Editing an antibody Fv against a LysM domain protein

The target is the LysM peptidoglycan-binding domain-containing protein from Aedoeadaptatus acetigenes.

Target sequence: MGTTVPKSMETYQVREEYCVKPGDTLWSIASSYANEGDDLRLMIHRMVEANGLKDDCTLKPGETIYVVLEERELRSN

Starting Fv, numbered sequentially along each chain: VH: QVQLQESGPGLVKPSQTLSLTCTVSGGSISDDDYDYSWIRQPPGKGLEWIGVIFPSGATMYSPSLKSRVSISWDTSKNQFSLKLSSVTPADTAVYYCARNDEELKGFPFAYWGQGTMVTVSS VL: QSALTQPPSVSGTPGQSVTISCAGANNDVGGLNYLSWYQQLPGTAPKLMIYKVSNRPSGIPDRFSGSKSGNTASLTISGLQAEDEADYYCASVDITEGLVFGTGTKLTVL

Predicted complex (target, then binder):
């Protein structure tokens, strides 16, 4: 009788709180969290959605926003 | 095949609002896989990114233009538009619309309209 | 005012290899990892040649290649042909300015 040991890589979204500093942009905030190979467009898109940003995505210094990150975890069964 | 086409007046007077439309065919602007940008090129000069509109309707603009620019959808016509207020002769340029695809990562512009010349002159 | 600096012109003869550089400032997101290259033939819209430093979209000949070293990206055109005569722009992401294009390079085929 054969047995199967499945393996998979699974990604999860986590939200991290970030306090906006003077001069911050979504570009600079995403850059501070981005790793090589990350999709910058997707990171910004997720931040826009998670924070309900509308219009021109204006950020105010001192406000808290969410940064949406992907975590990777090797899953074993 | 997706195609983009700019349209609008070729001549605008100083202090007025420049208004352009990009018509998308062969695809839907409602598709979450794509973002759309406006880019311009003054005669004899380089390319300048103006701004992007995301599927959510949110926008991001070049800081040098942010106070004068608005990009919005007209989903009823599968179009998106650019409005640039308080124009001067320095806003004379060829204006392009362009699309980013999710598969290409980052913000590369894979599809461009043919461009439309806008002259700002009294 | 672009953060991406390119030589104003480069030239070559048919069959040669030429390289166009794109030097970034320290403000580039990911150290140029999101850099793309565009070819603009006279009177036409730009055409995407390279994205994410070195990837070719479908339909782009493999004689067009991209690379980076340190804070400089390069577009290399091998087997230069007369139809390669065009303006070339790099583009990337600046943490302050957002999307930016390089200053542009006119390639002349002699």
């Amino acid at each position: 009788m054969g047995t199967t040991v499945p393996k998979s890589m699974e990604t999860y979204q986590v939200r991290e709180e970030y306090c906006v500093k003077p001069g911050d942009t979504l570009w600079s905030i995403a850059s501070s969290y981005a790793n090589e190979g990350d999709d910058l467009r997707l990171m910004i898109h997720r931040m826009v959605e998670a924070n309900g940003l509308k219009d021109d995505c204006t950020l105010k210094p001192g406000e808290t926003i969410y940064v949406v990150l992907e975590e990777r975890e090797l899953r074993s069964n | 095949q997706v195609q983009l086409q700019e349209s609008g007046p070729g001549l605008v007077k100083p202090s007025q609002t420049l208004s352009l439309t990009c018509t998308v065919s062969g695809g839907s602007i409602s598709d979450d896989d794509y973002d759309y940008s406006w880019i311009r090129q003054p005669p004899g000069k380089g390319l300048e990114w103006i701004g992007v509109i995301f599927p959510s309707g949110a926008t991001m603009y070049s800081p040098s233009l942010k106070s004068r620019v608005s990009i919005s959808w007209d989903t009823s016509k599968n179009q998106f538009s650019l409005k640039l207020s308080s124009v001067t002769p320095a806003d004379t340029a060829v204006y392009y619309c362009a699309r980013n695809d999710e598969e290409l990562k980052g913000f590369p512009f894979a599809y461009w309209g043919q461009g439309t010349m806008v002259t700002v002159s009294s | 005012q672009s953060a991406l600096t390119q030589p104003p012109s480069v030239s070559g003869t048919p069959g040669q290899s030429v390289t166009i550089s794109c030097a970034g400032a320290n403000n580039d997101v990911g150290g140029l990892n999101y850099l793309s290259w565009y070819q603009q033939l006279p009177g036409t819209a730009p055409k995407l040649m390279i994205y994410k430093v070195s990837n070719r979209p479908s339909g782009i000949p493999d004689r067009f290649s991209g690379s980076k070293s340190g804070n400089t990206a390069s577009l290399t055109i091998s087997g230069l042909q007369a139809e390669d005569e065009a303006d070339y722009y790099c583009a990337s992401v600046d943490i302050t300015e957002g999307l930016v294009f390089g200053t542009g390079t006119k390639l002349t085929v002699l």

All structures and binding effects here come from computer prediction, not from laboratory tests.

The first candidate, H:p.Phe54Asn + H:p.Thr59Asn, is predicted to perform far worse than the starting design, our initial incumbent. (H: and L: mark the binder's heavy and light chains; unprefixed residues are the target's.) In CDR-H2, H:Phe54 packs against Ile44, while H:Thr59 hydrogen-bonds to the Asp55 backbone. The variant has no reliable pose. Losing a hydrophobic contact may hurt, but the edits cannot be judged separately.

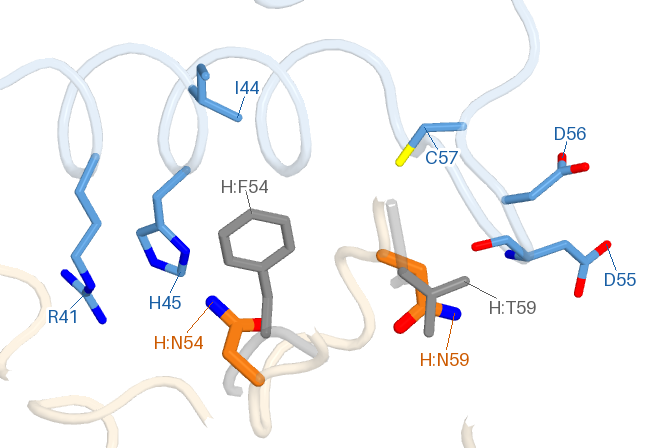
H:p.Phe54Asn + H:p.Thr59Asn overlaid on the earlier pose near Ile44 and Asp55, with old side chains gray, new ones orange and target residues blue. Only one of the repeated predictions is pictured each time, with dashes for its possible hydrogen bonds; only those that persist from model to model count as bonds in the text.

With H:p.Asp32Arg, binding is expected to stay about level with the incumbent. This CDR-H1 position trades a backbone hydrogen bond to Arg41 for a salt bridge with Glu49. The two may roughly cancel, and the aspartate stays.

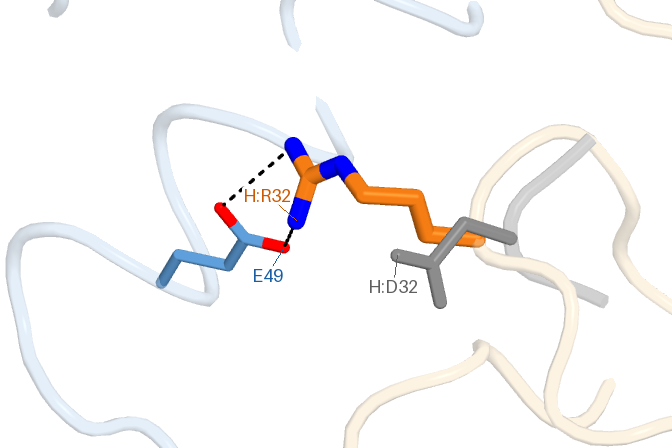
H:p.Asp32Arg with Glu49.

If L:p.Tyr34Lys is introduced, predicted binding weakens sharply. The CDR-L1 tyrosine lies against Asp38 and Leu40 and hydrogen-bonds to the Asp38 backbone. With lysine, the complex cannot be placed with confidence. Nearby acids might seem inviting for a positive charge, but the ring's packing probably matters more.

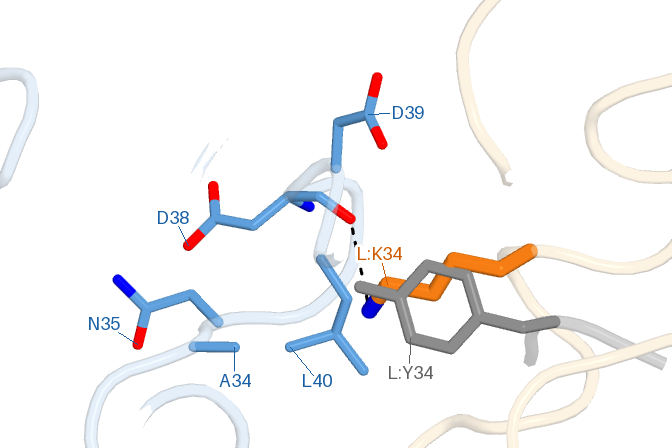
L:p.Tyr34Lys with Asp38, Asp39 and Leu40.

L:p.Gly98Ile is predicted to reduce affinity greatly. The CDR-L3 glycine only grazes Trp27, and the variant yields no trustworthy pose. A branched side chain may crowd the tryptophan, or the loop may need glycine's backbone freedom.

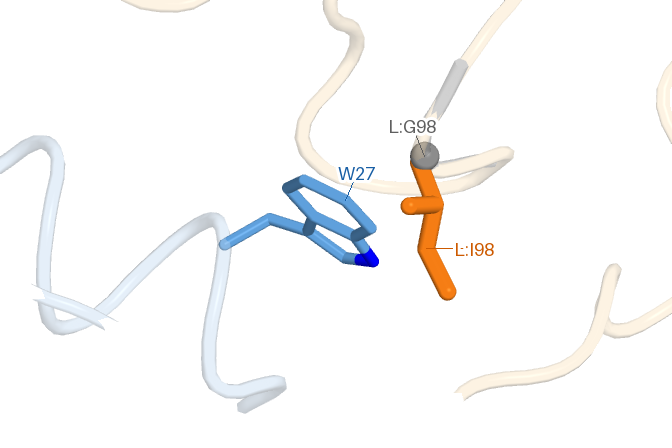
L:p.Gly98Ile overlaid on the earlier pose beside Trp27.

In the model, H:p.Gly106Asn seems to strongly disfavor complex formation. This CDR-H3 glycine hydrogen-bonds through its backbone to Asp39. Asparagine could in principle keep that bond, so the contacts do not explain why no dependable pose emerges.

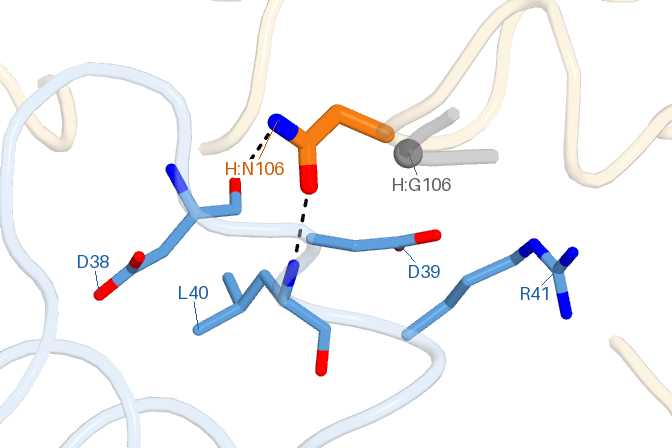
H:p.Gly106Asn with Asp38, Asp39, Leu40 and Arg41.

After H:p.Ala58Val, the binder shows a predicted loss in affinity. The CDR-H2 alanine lightly brushes Val48, Leu53, Asp55 and Cys57, whereas valine packs against Val48, Lys54 and Cys57. Closer contact does not pay here, perhaps because the branched side chain strains the loop's fit.

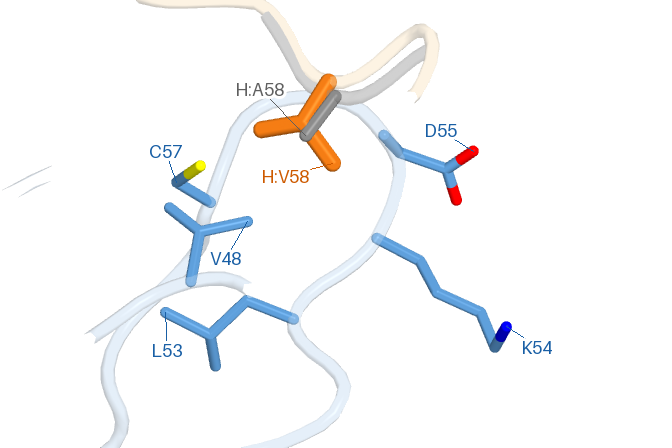
H:p.Ala58Val with Val48, Leu53, Lys54, Asp55 and Cys57.

The H:p.Pro55Glu + L:p.Leu99Trp form is predicted to perform far worse than the incumbent. H:Pro55 in CDR-H2 rests on His45, and L:Leu99 in CDR-L3 on Trp27. The candidate has no convincing binding mode. Removing proline's rigidity or crowding Trp27 could each be responsible.

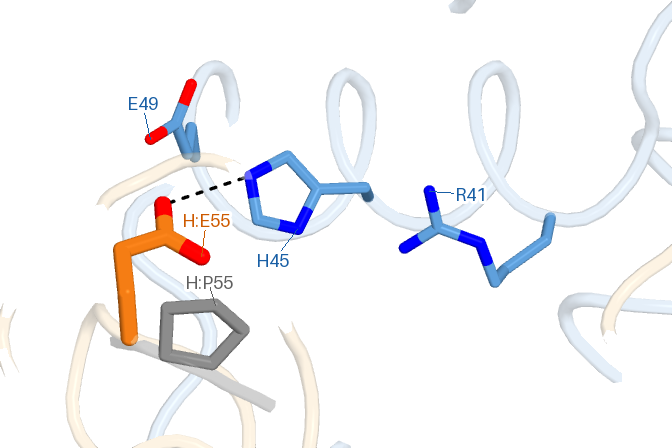
H:p.Pro55Glu with Arg41, His45 and Glu49.

With H:p.Asp35Glu, binding is expected to fall steeply. The CDR-H1 aspartate packs against Arg41 and forms a salt bridge with it. Glutamate keeps the charge and adds just one methylene, yet the pose becomes uncertain. This suggests that the acid's reach matters as well as its charge.

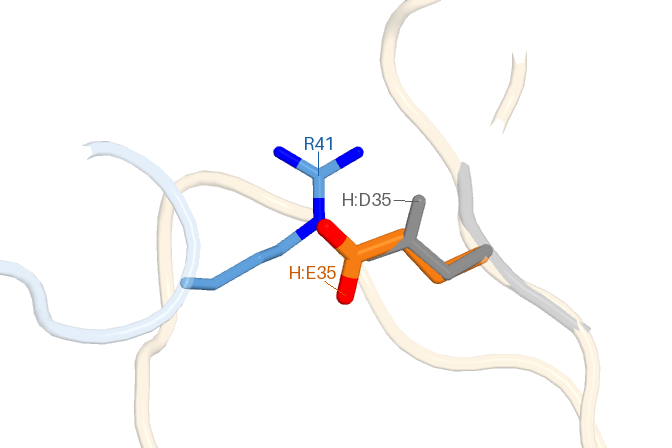
H:p.Asp35Glu overlaid on the earlier pose beside Arg41.

Introducing L:p.Val93Leu + L:p.Asp94Met weakens predicted binding considerably. In CDR-L3, L:Val93 sits against Trp27 and Leu40, while L:Asp94 only skims Trp27. No reliable pose results. Both replacements are larger and may overfill the space, though either could be the cause.

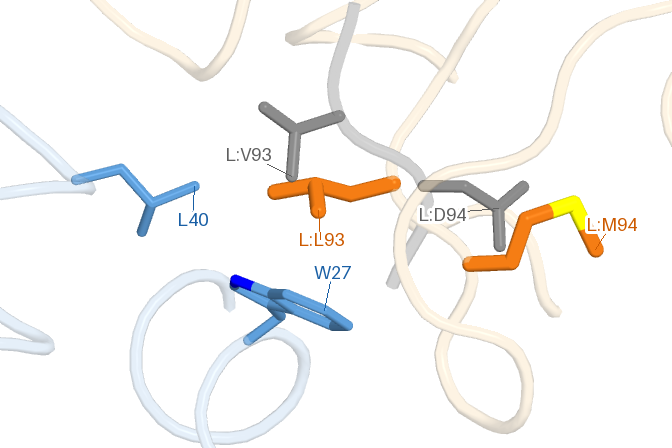
L:p.Val93Leu + L:p.Asp94Met with Trp27 and Leu40.

L:p.Val93Phe is predicted to reduce affinity. Phenylalanine still reaches Trp27 and Leu40, but H:Phe107 in CDR-H3 loses its packing on both, and the framework's H:Lys66 leaves Asp56. The ring seems to take its place on this hydrophobic patch at the heavy chain's expense.

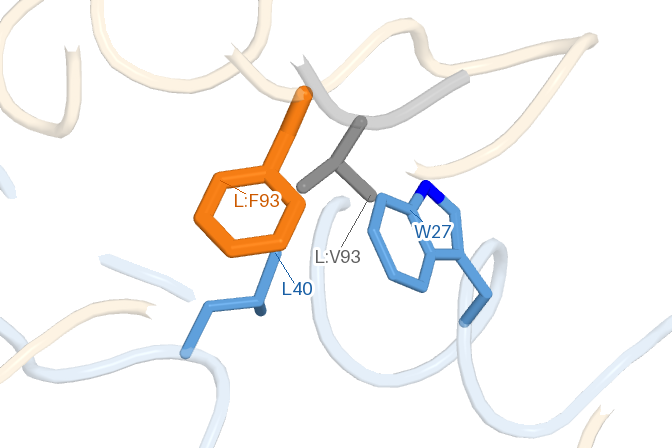
L:p.Val93Phe with Trp27 and Leu40.

In the model, L:p.Thr96Arg seems to favor complex formation. Both threonine and arginine at this CDR-L3 position make only glancing contact with Thr25, so the contacts do not account for the gain. This candidate becomes the incumbent.

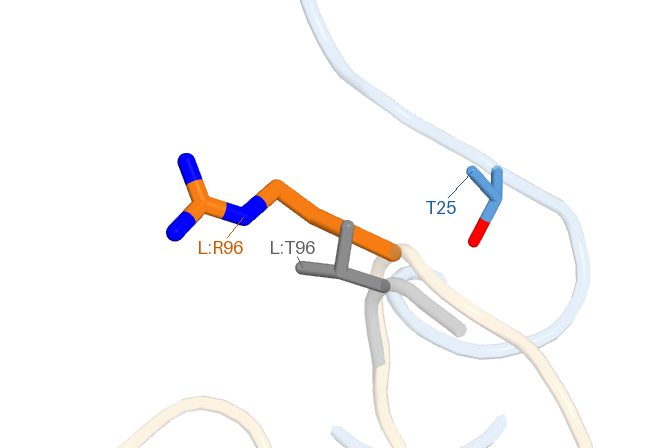
L:p.Thr96Arg with Thr25.

After L:p.Val93Phe, now made alongside L:Arg96, the binder shows a large predicted loss in affinity. The ring keeps Trp27 but misses Leu40. The framework's H:Trp49 also comes off Trp27, H:Phe54 comes off Ile44, and H:Thr59 loses its backbone bond with Asp55. In both backgrounds, bulk here appears to disturb the heavy chain's seating, so valine stays.

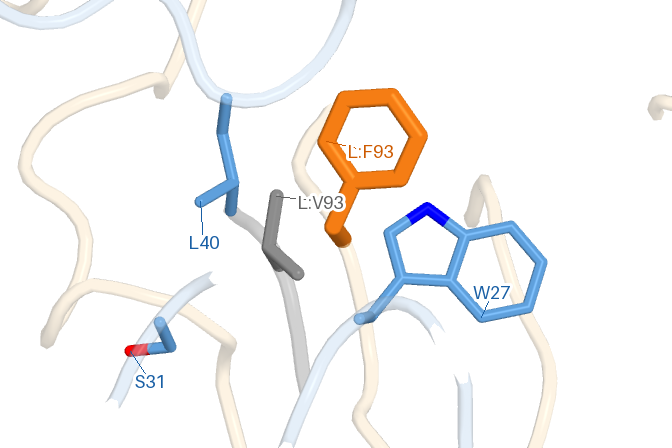
L:p.Val93Phe with Trp27, Ser31 and Leu40.

The H:p.Thr59Ala form is predicted to perform better than the incumbent. Alanine gives up threonine's side-chain hydrogen bond to the Asp55 backbone but keeps the bond between the two backbones. Meanwhile, H:Phe54 gains packing on Val48, and H:Ala58 on Lys54. The smaller residue may let CDR-H2 settle closer, and the edit is carried forward.

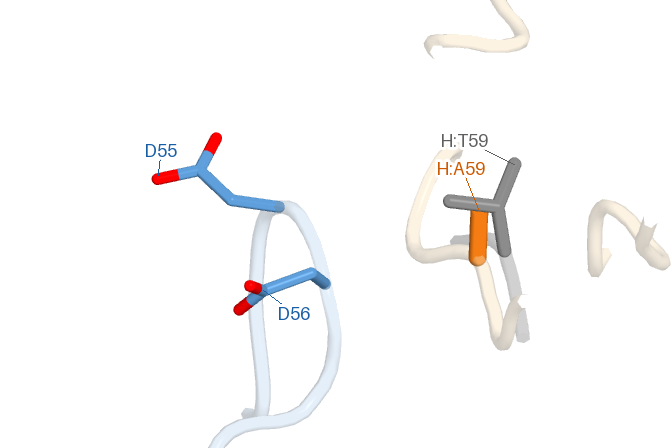
H:p.Thr59Ala with Asp55 and Asp56.

With L:p.Ile95Thr, binding is expected to stay about level. Either residue at this CDR-L3 position packs on Ser28 and bonds to Thr25 through its own backbone, which may explain the tolerance. Elsewhere, L:Val29 picks up Ser31 and Leu40, while H:Lys105 loses a hydrogen bond to the Gly37 backbone. The incumbent keeps isoleucine.

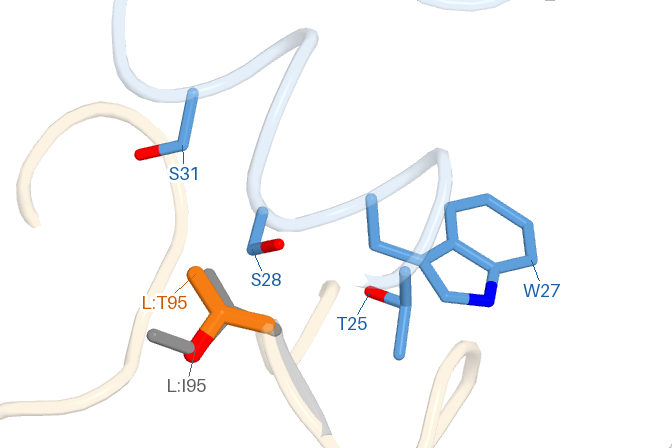
L:p.Ile95Thr with Thr25, Trp27, Ser28 and Ser31.

If H:p.Gly106Lys is introduced, predicted binding drops sharply. As with asparagine, no credible pose replaces the one in which glycine bonds to Asp39. Lysine might pair with that acid, but it would also bring a positive charge near Arg41, a possible source of repulsion.

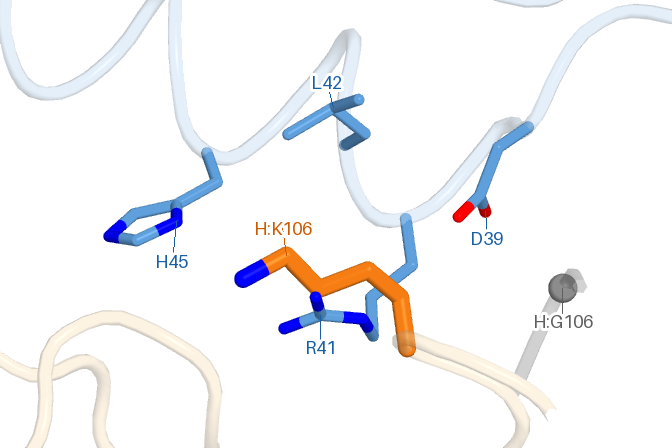
H:p.Gly106Lys overlaid on the earlier pose near Asp39, Arg41, Leu42 and His45.

H:p.Phe54Leu + H:p.Gly106Asp is predicted to enhance affinity. H:Leu54 packs on His45 and Val48, where phenylalanine used Ile44 and Val48. H:Asp106 retains the backbone bond to Asp39 and adds a hydrogen bond to the Leu40 backbone, despite sitting near Asp39's like charge. So this position can accept a side chain. A short acid may suit the backbone NH groups at the start of the target's helix better than asparagine or lysine does. Neither edit is tested alone, so the credit belongs to the pair, and both join the incumbent.

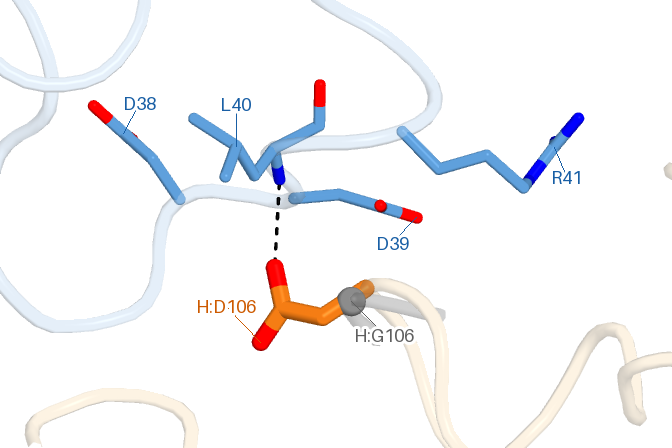
H:p.Gly106Asp with Asp38, Asp39, Leu40 and Arg41.

In the model, H:p.Glu102Asp + L:p.Ile95Thr seems to leave complex formation about unchanged. H:Glu102 in CDR-H3 has no persistent target contact, and aspartate merely brushes Arg41. L:Thr95 again preserves the contacts with Thr25 and Ser28. Little changes at the interface, and neither edit is kept.

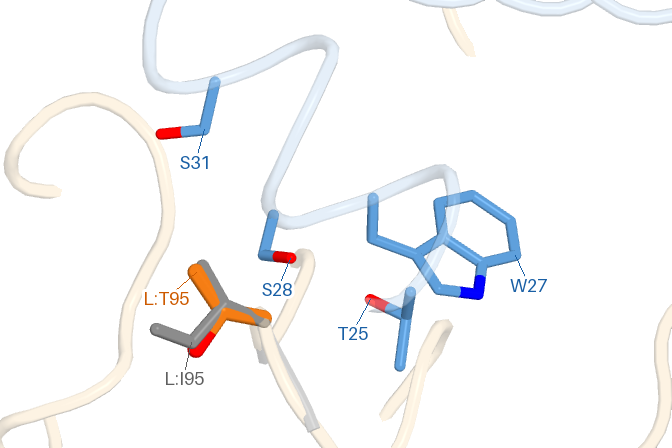
L:p.Ile95Thr with Thr25, Trp27, Ser28 and Ser31.

The best design overall carries H:p.Phe54Leu + H:p.Thr59Ala + H:p.Gly106Asp + L:p.Thr96Arg. It is predicted to bind far better than the starting Fv, with a confidently modelled interface.

Final sequence: VH: QVQLQESGPGLVKPSQTLSLTCTVSGGSISDDDYDYSWIRQPPGKGLEWIGVILPSGAAMYSPSLKSRVSISWDTSKNQFSLKLSSVTPADTAVYYCARNDEELKDFPFAYWGQGTMVTVSS VL: QSALTQPPSVSGTPGQSVTISCAGANNDVGGLNYLSWYQQLPGTAPKLMIYKVSNRPSGIPDRFSGSKSGNTASLTISGLQAEDEADYYCASVDIREGLVFGTGTKLTVL

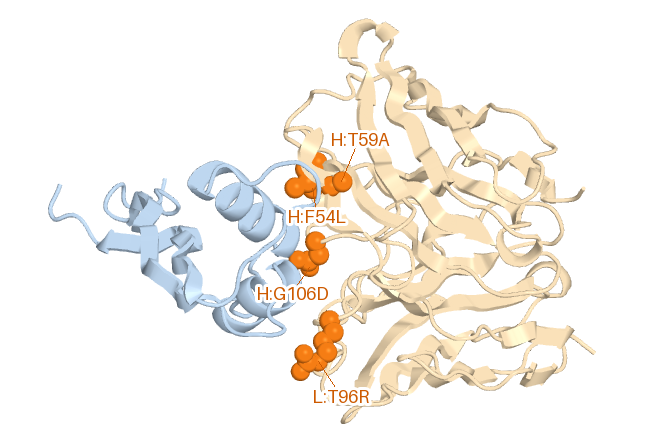
The final complex, with the target pale blue, the binder pale orange and the side chains that differ from the start as orange spheres.

The predictions favor a closely fitted hydrophobic center. H:Trp49, H:Met60, H:Phe107, L:Val93 and L:Leu99 surround Trp27. H:Phe107, L:Val93 and the ring of L:Tyr34 cover Leu40, while H:Met60 and H:Phe107 reach Ile44. Farther along that helix, nonpolar H:Leu54 meets His45 and Val48, and H:Pro55 meets His45. Alanines at H:58 and H:59 suit the loop around Lys54 and Asp55, where the backbone hydrogen bond persists without threonine's hydroxyl.

Around that center, the predictions favor precisely placed polar groups: the short acid H:Asp35 at Arg41, H:Lys66 at Asp56, and H:Asp106 beside the Leu40 backbone, the last supported only together with H:Leu54. Arginine is preferred to threonine at L:96 for no evident structural reason, while H:32 and L:95, which bond through their backbones in the final design, tolerate the replacements tried.

The changes to avoid, by these predictions, are extra bulk at L:93, L:98 or H:58, a longer acid at H:35, lysine in place of L:Tyr34, and asparagine or lysine at H:106.